The target is a type II toxin-antitoxin system RelE/ParE family toxin: MVSKLIITTDAEQDLDSIYDYILNHFLSPQAAENTMSNIKLGIKRILDIPEIGINVSERVGREFPAEQKLRMLIVGSYLVFYIIDAQTAVILRVTHQKRDWISLFK

The starting binder is a nanobody: QLQLVESGGGLVQAGGSMRLSCAASGSIFFKVMGWHRQAPGKQRELVAAIDAFEAKYDDSVKGRFTISRDNTKNTVYLQMNSLKVEDTAVYYCARILETLPGETFYWGQGTQVTVSS

Structure prediction before any mutation:
Amino acid sequence: MVSKLIITTDAEQDLDSIYDYILNHFLSPQAAENTMSNIKLGIKRILDIPEIGINVSERVGREFPAEQKLRMLIVGSYLVFYIIDAQTAVILRVTHQKRDWISLFK
Amino acid sequence: QLQLVESGGGLVQAGGSMRLSCAASGSIFFKVMGWHRQAPGKQRELVAAIDAFEAKYDDSVKGRFTISRDNTKNTVYLQMNSLKVEDTAVYYCARILETLPGETFYWGQGTQVTVSS
């Protein structure tokens, strides 16, 4: 059972970049806010159902050195990458699904 | 780094109310934010903290103070009711960065709250 959430510095910067991109390129504070709220709902689902995300190694057919069963949850156009370490959910990265995200993990 | 600017402090009589504001220079949506206070000659102590999902309070302020946030304005608030002379302190807004095993704090400049009897 997950009892703690950590959003890493990398994930926080990813989220800030997504917010700034939507705000500045689509000139829509509401769209930026909606995207953040949807990602928040996705993270809530991870806390409630820790294994809800797709096992990344199984999906792409390769191992990752940080192999604490890296998972990803699809939230709209974004992927939320996380692991469960004991009772802690750790949000590692948040990326647009069309980005070369496999290269973020080795 | 996120800049934090507090406002709303001042002089208030015991039993009164006051609302502090903390304006952030960027998004606070997924950040852990808090209010701390420091009375003269004392250590800075946590008053309240809030993350994306919930708020937590020191026992000494529970039921009297409410922390809240407005993510569209990148602002954190501390509503202080039923103020006591013991609440007199400089109040600091903080970004609380959780790392295992510890925490790092990034502080605003502080705002003075003085509760007179």
């Amino acid at each position: 059972m997950v009892s703690k959430l950590i959003i890493t510095t990398d994930a926080e910067q990813d989220l800030d970049s997504i917010y700034d991109y939507i705000l500045n390129h689509f000139l829509s504070p509401q769209a930026a806010e909606n995207t953040m709220s949807n990602i928040k709902l996705g993270i809530k689902r991870i806390l409630d159902i820790p294994e809800i995300g797709i096992n990344v190694s199984e999906r792409v057919g390769r191992e990752f050195p940080a192999e604490q069963k890296l998972r990803m949850l699809i939230v709209g156009s974004y992927l939320v990458f996380y692991i469960i370490d004991a009772q802690t959910a750790v949000i590692l990265r948040v990326t647009h699904q069309k980005r070369d995200w496999i290269s973020l993990f080795k | 780094q996120l800049q934090l600017v507090e406002s709303g402090g001042g002089l208030v009589q015991a039993g009164g109310s006051m609302r502090l504001s903390c304006a952030a220079s960027g998004s606070i949506f997924f950040k852990v934010m808090g209010w701390h206070r420091q009375a003269p000659g004392k250590q800075r102590e946590l008053v309240a903290a809030i993350d994306a999902f919930e708020a937590k309070y020191d026992d000494s302020v529970k039921g009297r103070f409410t922390i809240s946030r407005d993510n569209t304005k990148n602002t954190v608030y501390l509503q202080m009711n039923s103020l006591k002379v013991e609440d007199t302190a400089v109040y600091y807004c903080a970004r609380i960065l959780e790392t295992l095993p510890g925490e790092t704090f990034y502080w605003g400049q502080g705002t003075q709250v003085t509760v007179s009897s």

The site combines helices and strand residues of the toxin. From the binder's CDR1 loop, Phe29 and Phe30 lie against a largely hydrophobic patch around target Met36, while Phe53 of CDR2 rests near target Ile43. Binder Lys31 and Arg95 form salt bridges with target Asp16 and Glu12, respectively. Numbering runs sequentially along each chain, not by an antibody scheme.

Every structure and binding effect described here is computed, not measured. Each design is compared with the working design, the best so far, which at first is the starting nanobody.

Q: What does p.Lys31Asn do in CDR1?

A: It ranks far worse. Binder Lys31 pairs with target Asp16, and with asparagine the nanobody cannot be placed reliably. A shorter, neutral side chain presumably cannot replace that charge pair.

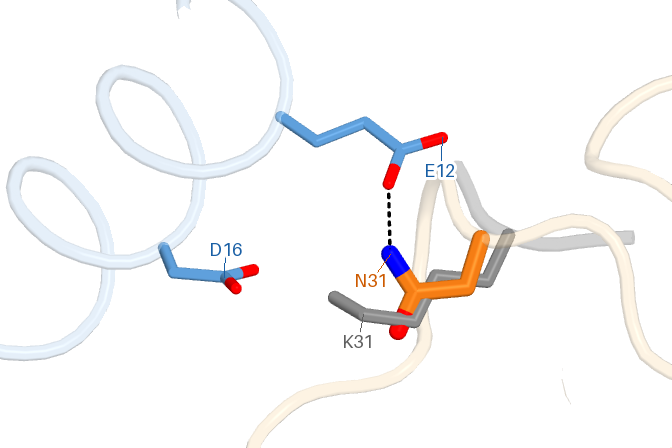
The p.Lys31Asn edit beside target Glu12 and Asp16, with the old side chain gray, the new one orange and target residues blue. Throughout, dashed lines are the polar contacts of just the one model drawn; only those that persist from model to model count as bonds in the text.

Q: How does p.Phe53Pro fare in CDR2?

A: Predicted affinity falls sharply. The phenylalanine lies against target Leu5, Lys40, Ile43 and Lys44, while the proline design has no dependable pose. Proline has little reach and restricts the backbone, and either could matter.

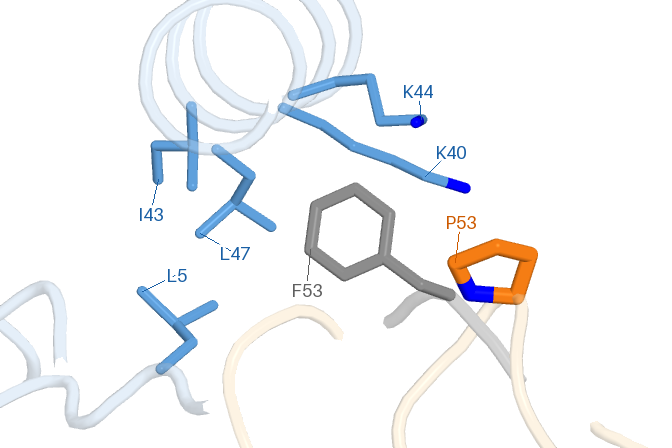
The p.Phe53Pro variant laid onto the earlier pose, with target Leu5, Lys40, Ile43, Lys44 and Leu47.

Q: What about p.Phe53Glu at the same position?

A: This ranks far lower too, and its binding geometry is uncertain. Glutamate might seem a match for target Lys40 and Lys44, but lysines also have long hydrocarbon stems. Together with target Leu5 and Ile43, these probably make a surface better suited to a ring.

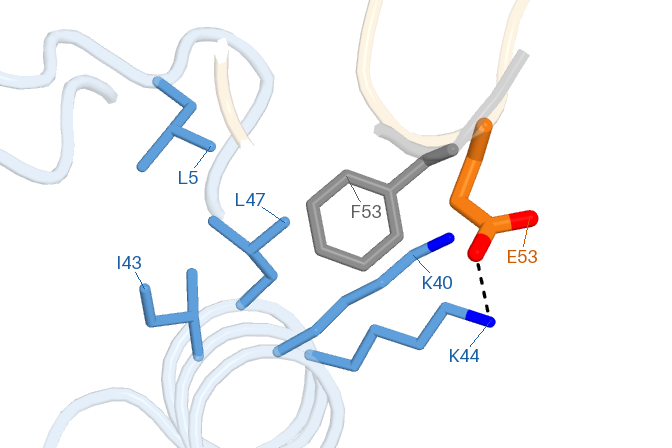
The p.Phe53Glu edit among target Leu5, Lys40, Ile43, Lys44 and Leu47.

Q: What follows from p.Phe30Ile in CDR1?

A: Predicted binding is greatly reduced. Binder Phe30 nestles among target Ile7, Leu15, Met36, Ile39, Lys40 and Ile43, and no convincing complex emerges with isoleucine. Hydrophobicity alone seems insufficient without the ring's size and flat shape.

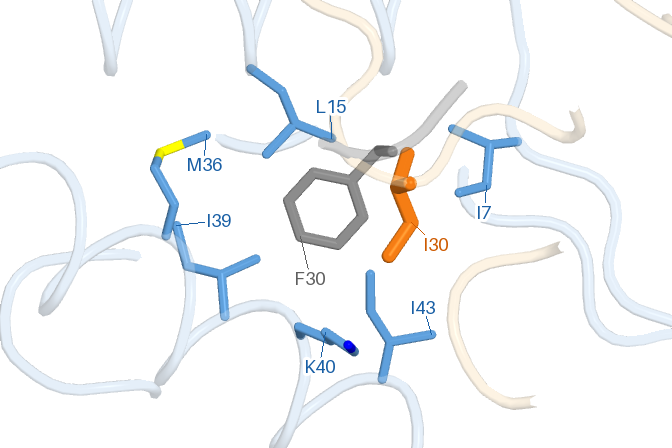
The p.Phe30Ile edit with target Ile7, Leu15, Met36, Ile39, Lys40 and Ile43.

Q: How do p.Phe30Trp and p.Lys31His perform together?

A: The design ranks worse, with no trustworthy placement. Tryptophan stays aromatic but may be too bulky for the patch around target Met36, and mostly neutral histidine is an unlikely salt-bridge partner for target Asp16. Their effects cannot be separated.

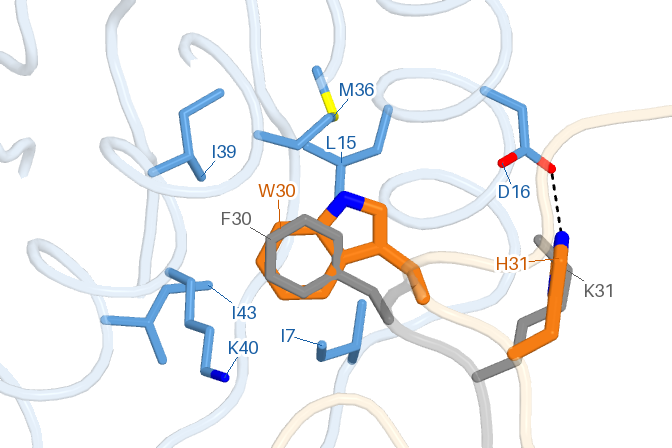
The p.Phe30Trp and p.Lys31His edits near target Leu15, Asp16, Met36 and Ile43.

Q: What happens with p.Phe29Leu in CDR1 plus p.Leu97Asp in CDR3?

A: The pair is computed to be highly unfavorable. Binder Phe29 covers target Glu33, Met36 and Lys40, while binder Leu97 grazes target Thr9 and Glu12. The new contacts are unresolved, but leucine offers less surface than the ring, and aspartate could repel target Glu12.

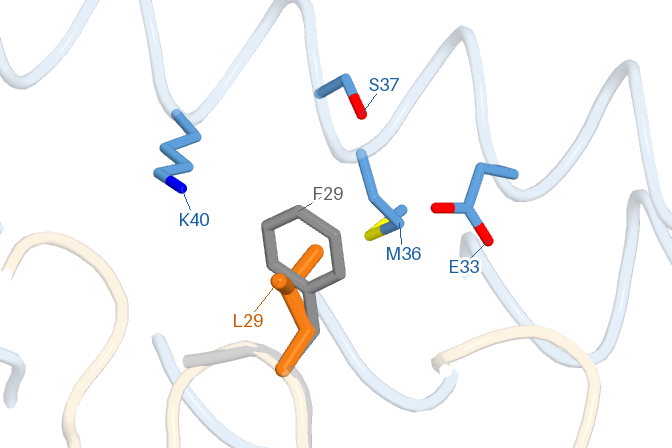
The p.Phe29Leu edit beside target Glu33, Met36, Ser37 and Lys40.

Q: And p.Leu97Tyr on its own?

A: It ranks better and joins the working design. Leucine brushes target Thr9 and Glu12, whereas tyrosine brushes only Thr9. Such faint contacts do not explain the gain.

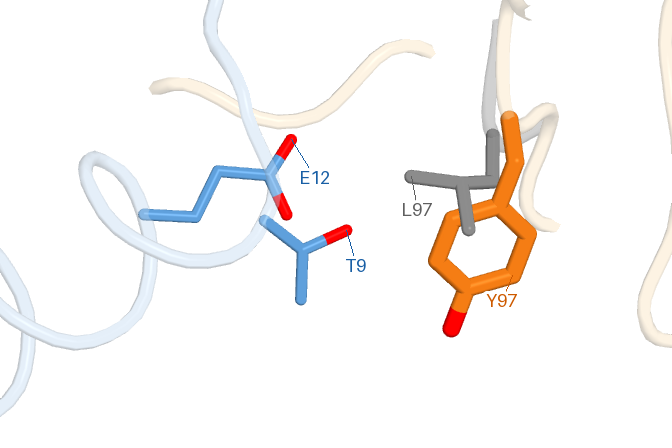
The p.Leu97Tyr edit near target Thr9 and Glu12.

Q: What comes of combining p.Phe29Tyr with p.Arg95Leu?

A: Predicted affinity drops steeply, and the pose becomes unreliable. In the working design, binder Phe29 rests on target Met36 and Lys40, and Arg95 in CDR3 pairs with target Glu12. Leucine cannot make that salt bridge, though tyrosine's added hydroxyl may also carry a cost.

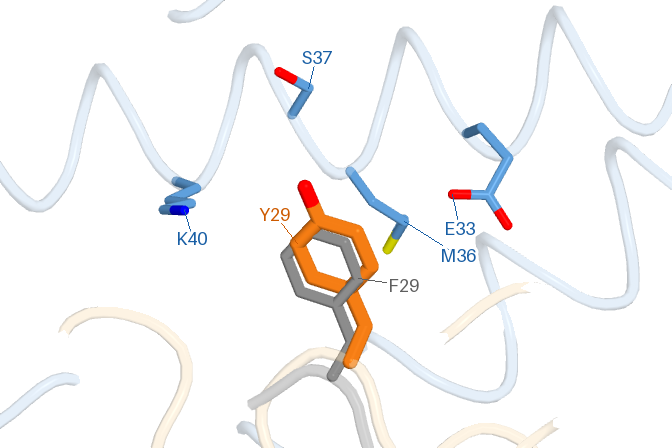
The p.Phe29Tyr edit with target Glu33, Met36, Ser37 and Lys40.

Q: Where does p.Lys31Leu with p.Phe105Tyr land?

A: It ranks far lower, without a well-defined complex. Binder Phe105, in CDR3, has no lasting target contact, while Lys31 supplies the bridge to target Asp16. Losing that charge is the likelier cause, consistent with the asparagine result, but this pair cannot prove it.

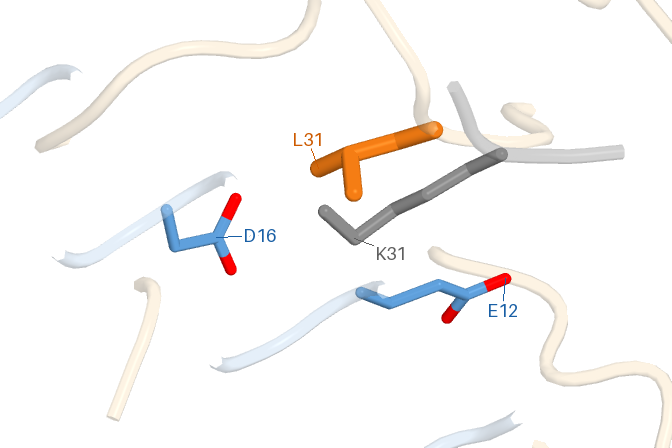
The p.Lys31Leu edit beside target Glu12 and Asp16.

Q: What is the effect of p.Ala52Tyr in CDR2?

A: Predicted binding is reduced. Tyrosine keeps alanine's backbone hydrogen bond to target Lys40 and adds packing against target Leu5 and Ile7, but binder Phe53 loses touch with target Ile43. The new ring may crowd its neighbor, so added contacts need not mean a net gain.

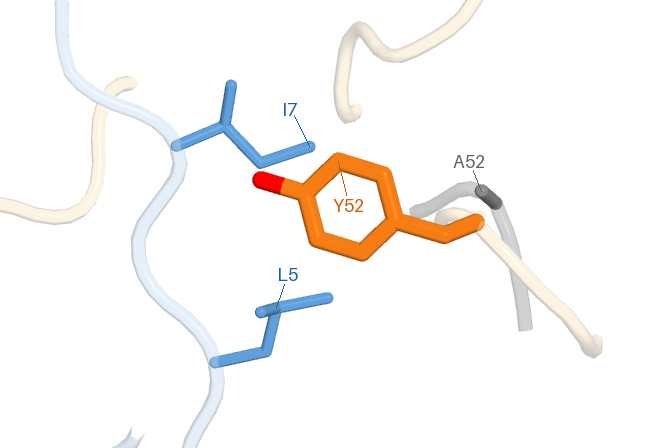
The p.Ala52Tyr edit next to target Leu5 and Ile7.

Q: How about p.Asp51Asn together with p.Ala52Ile?

A: Predicted binding is improved, and both edits enter the working design. Binder position 51 makes no persistent target contact before or after. Ile52 retains the backbone hydrogen bond to target Lys40 and reaches target Leu5 and Ile43. A branched aliphatic group may suit this nonpolar surface, but removing the charge at 51 could also contribute.

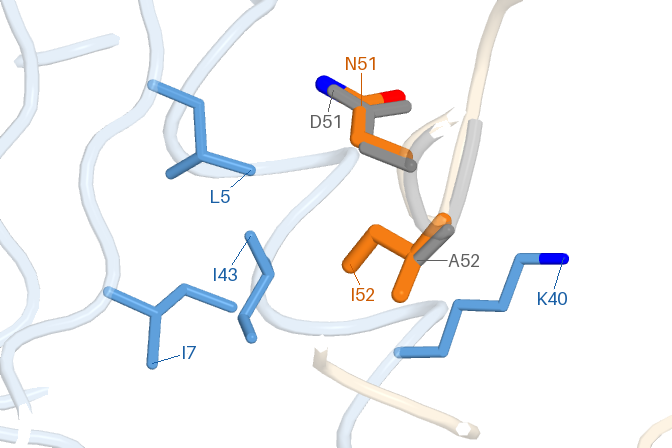
The p.Ala52Ile and p.Asp51Asn edits with target Leu5, Ile7, Lys40 and Ile43.

Q: What does p.Phe53Asp do in this updated loop?

A: It ranks far worse. Phenylalanine now spans target Leu5, Lys40, Ile43, Lys44 and Leu47. Aspartate keeps only Lys44, with which it also forms a salt bridge. That charge pair apparently cannot repay the lost hydrophobic packing.

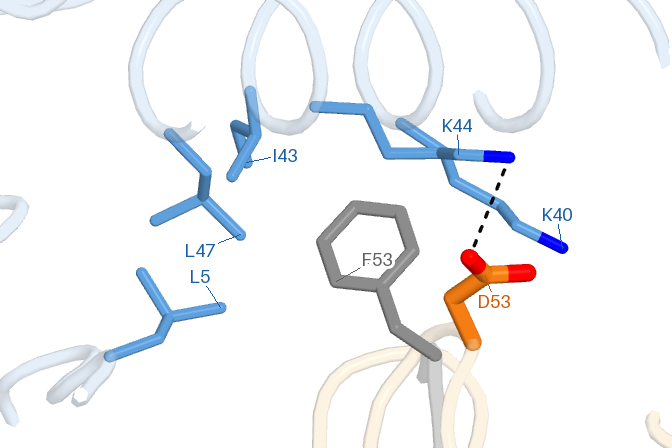
The p.Phe53Asp edit among target Leu5, Lys40, Ile43, Lys44 and Leu47.

Q: How does p.Arg95Gly fare in CDR3?

A: It is computed to be strongly unfavorable, leaving no credible pose. Glycine removes the side chain that bridges to target Glu12 and may also loosen the loop. This single edit shows that the arginine matters to the prediction, plausibly through its charge.

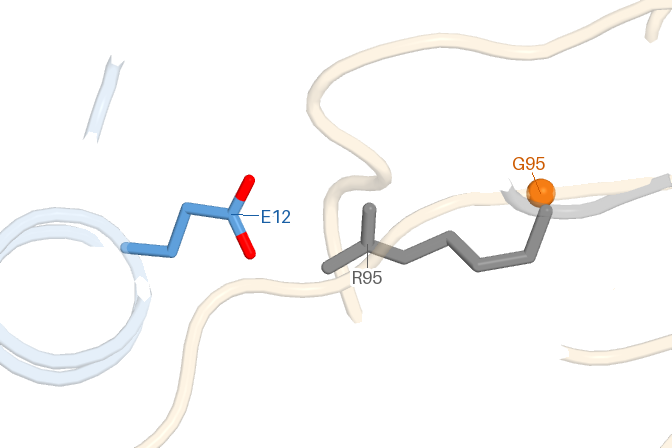
The p.Arg95Gly variant laid onto the earlier pose, with target Glu12.

Q: What results from p.Phe30Arg?

A: Predicted affinity falls a long way, and the nanobody's placement is uncertain. The ring sits among nonpolar target residues such as Ile7, Leu15 and Ile39, where burying a charge is likely to be costly.

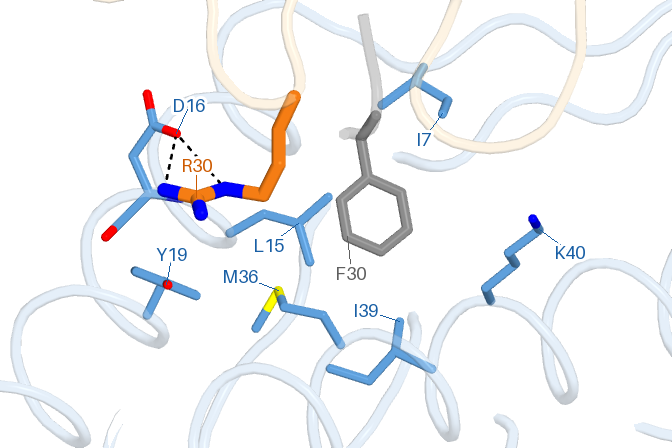
The p.Phe30Arg edit near target Ile7, Leu15, Asp16, Tyr19, Met36 and Ile39.

Q: What do p.Phe29Arg in CDR1 and p.Glu98Val in CDR3 do together?

A: The design ranks far lower, and the pose shifts. Binder residue 29 trades target Met36 and Lys40 for packing and a hydrogen bond with target Tyr19, plus a salt bridge to target Glu33. Where binder Glu98 skims target Leu5 and Ile6, valine lies against target Thr8 and hydrogen-bonds through the backbone with target Thr9.

Binder Val32 also gains a backbone hydrogen bond to target Glu12. Meanwhile, binder Phe30 leaves target Ile7, Ile39 and Lys40 and picks up Asp16 and Tyr19. Partly unseating that ring may outweigh all the new polar contacts, though neither edit can be blamed alone.

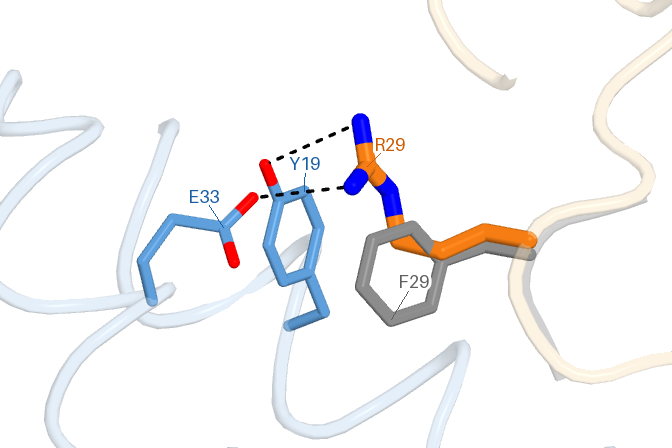
The p.Phe29Arg edit with target Tyr19 and Glu33, the old binder laid onto the new pose.

Q: What about p.Thr99Ala in CDR3?

A: Predicted binding is essentially unchanged, and the working design keeps threonine. Threonine only grazes target Lys4 and Ile6, and alanine still grazes Ile6, so there seems little to lose.

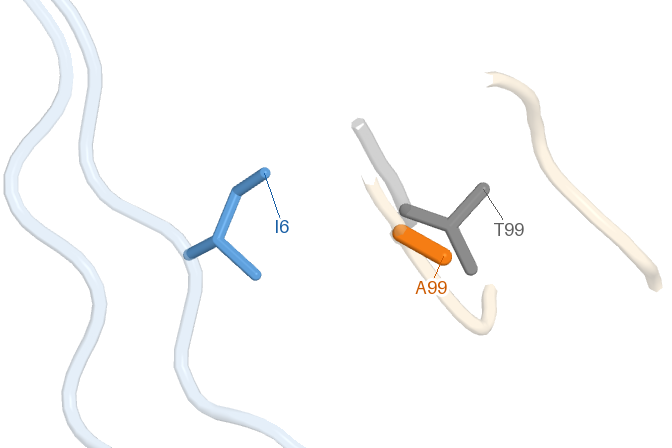
The p.Thr99Ala edit beside target Ile6.

Q: How does p.Pro101Gly play out in the same loop?

A: Predicted affinity rises, and the edit is kept. Neither proline nor glycine touches the target consistently, but neighboring binder Leu100 gains packing against target Asp85 and Val90. A more flexible backbone may let the leucine settle onto these strand residues.

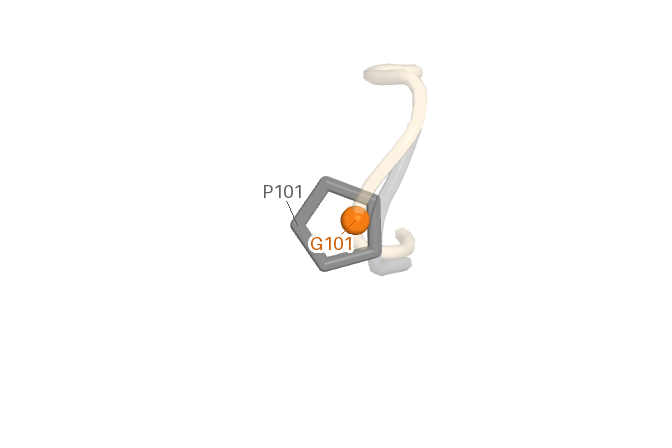
The p.Pro101Gly edit, with no target residue close enough to be drawn.

The best design carries p.Asp51Asn, p.Ala52Ile, p.Leu97Tyr and p.Pro101Gly, ranks far better than the start and has a confidently predicted interface: QLQLVESGGGLVQAGGSMRLSCAASGSIFFKVMGWHRQAPGKQRELVAAINIFEAKYDDSVKGRFTISRDNTKNTVYLQMNSLKVEDTAVYYCARIYETLGGETFYWGQGTQVTVSS

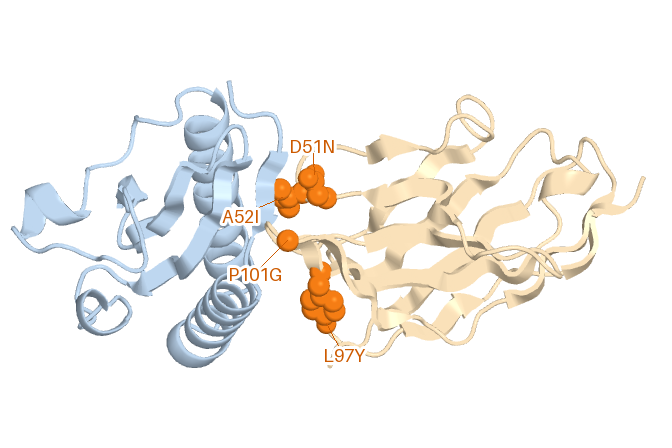
The whole final complex, with the target pale blue, the binder pale orange and side chains that differ from the start as orange spheres.

Against this toxin, the predictions favor phenylalanine at binder positions 30 and 53, the first among target Ile7, Leu15, Met36 and Ile39, the second across target Leu5, Ile43, Leu47 and the neighboring lysines. They also favor positive side chains, binder Lys31 and Arg95, opposite target Asp16 and Glu12. Binder Phe29, over target Met36 and Lys40, looks worth keeping, although it is only ever changed alongside another residue.

Around that core, they favor binder Ile52, tested only together with Asn51. Its backbone hydrogen bond to target Lys40 persists, though in the final model it packs against Lys40 rather than Leu5 and Ile43. In CDR3 they favor Tyr97, for unclear reasons, and Gly101, with binder Leu100 lying against target Ile6, Asp85, Thr88 and Val90.

They argue against putting charged or smaller side chains in place of the central rings, neutralizing either salt bridge, and adding contacts at the expense of the packing of binder Phe30 or Phe53.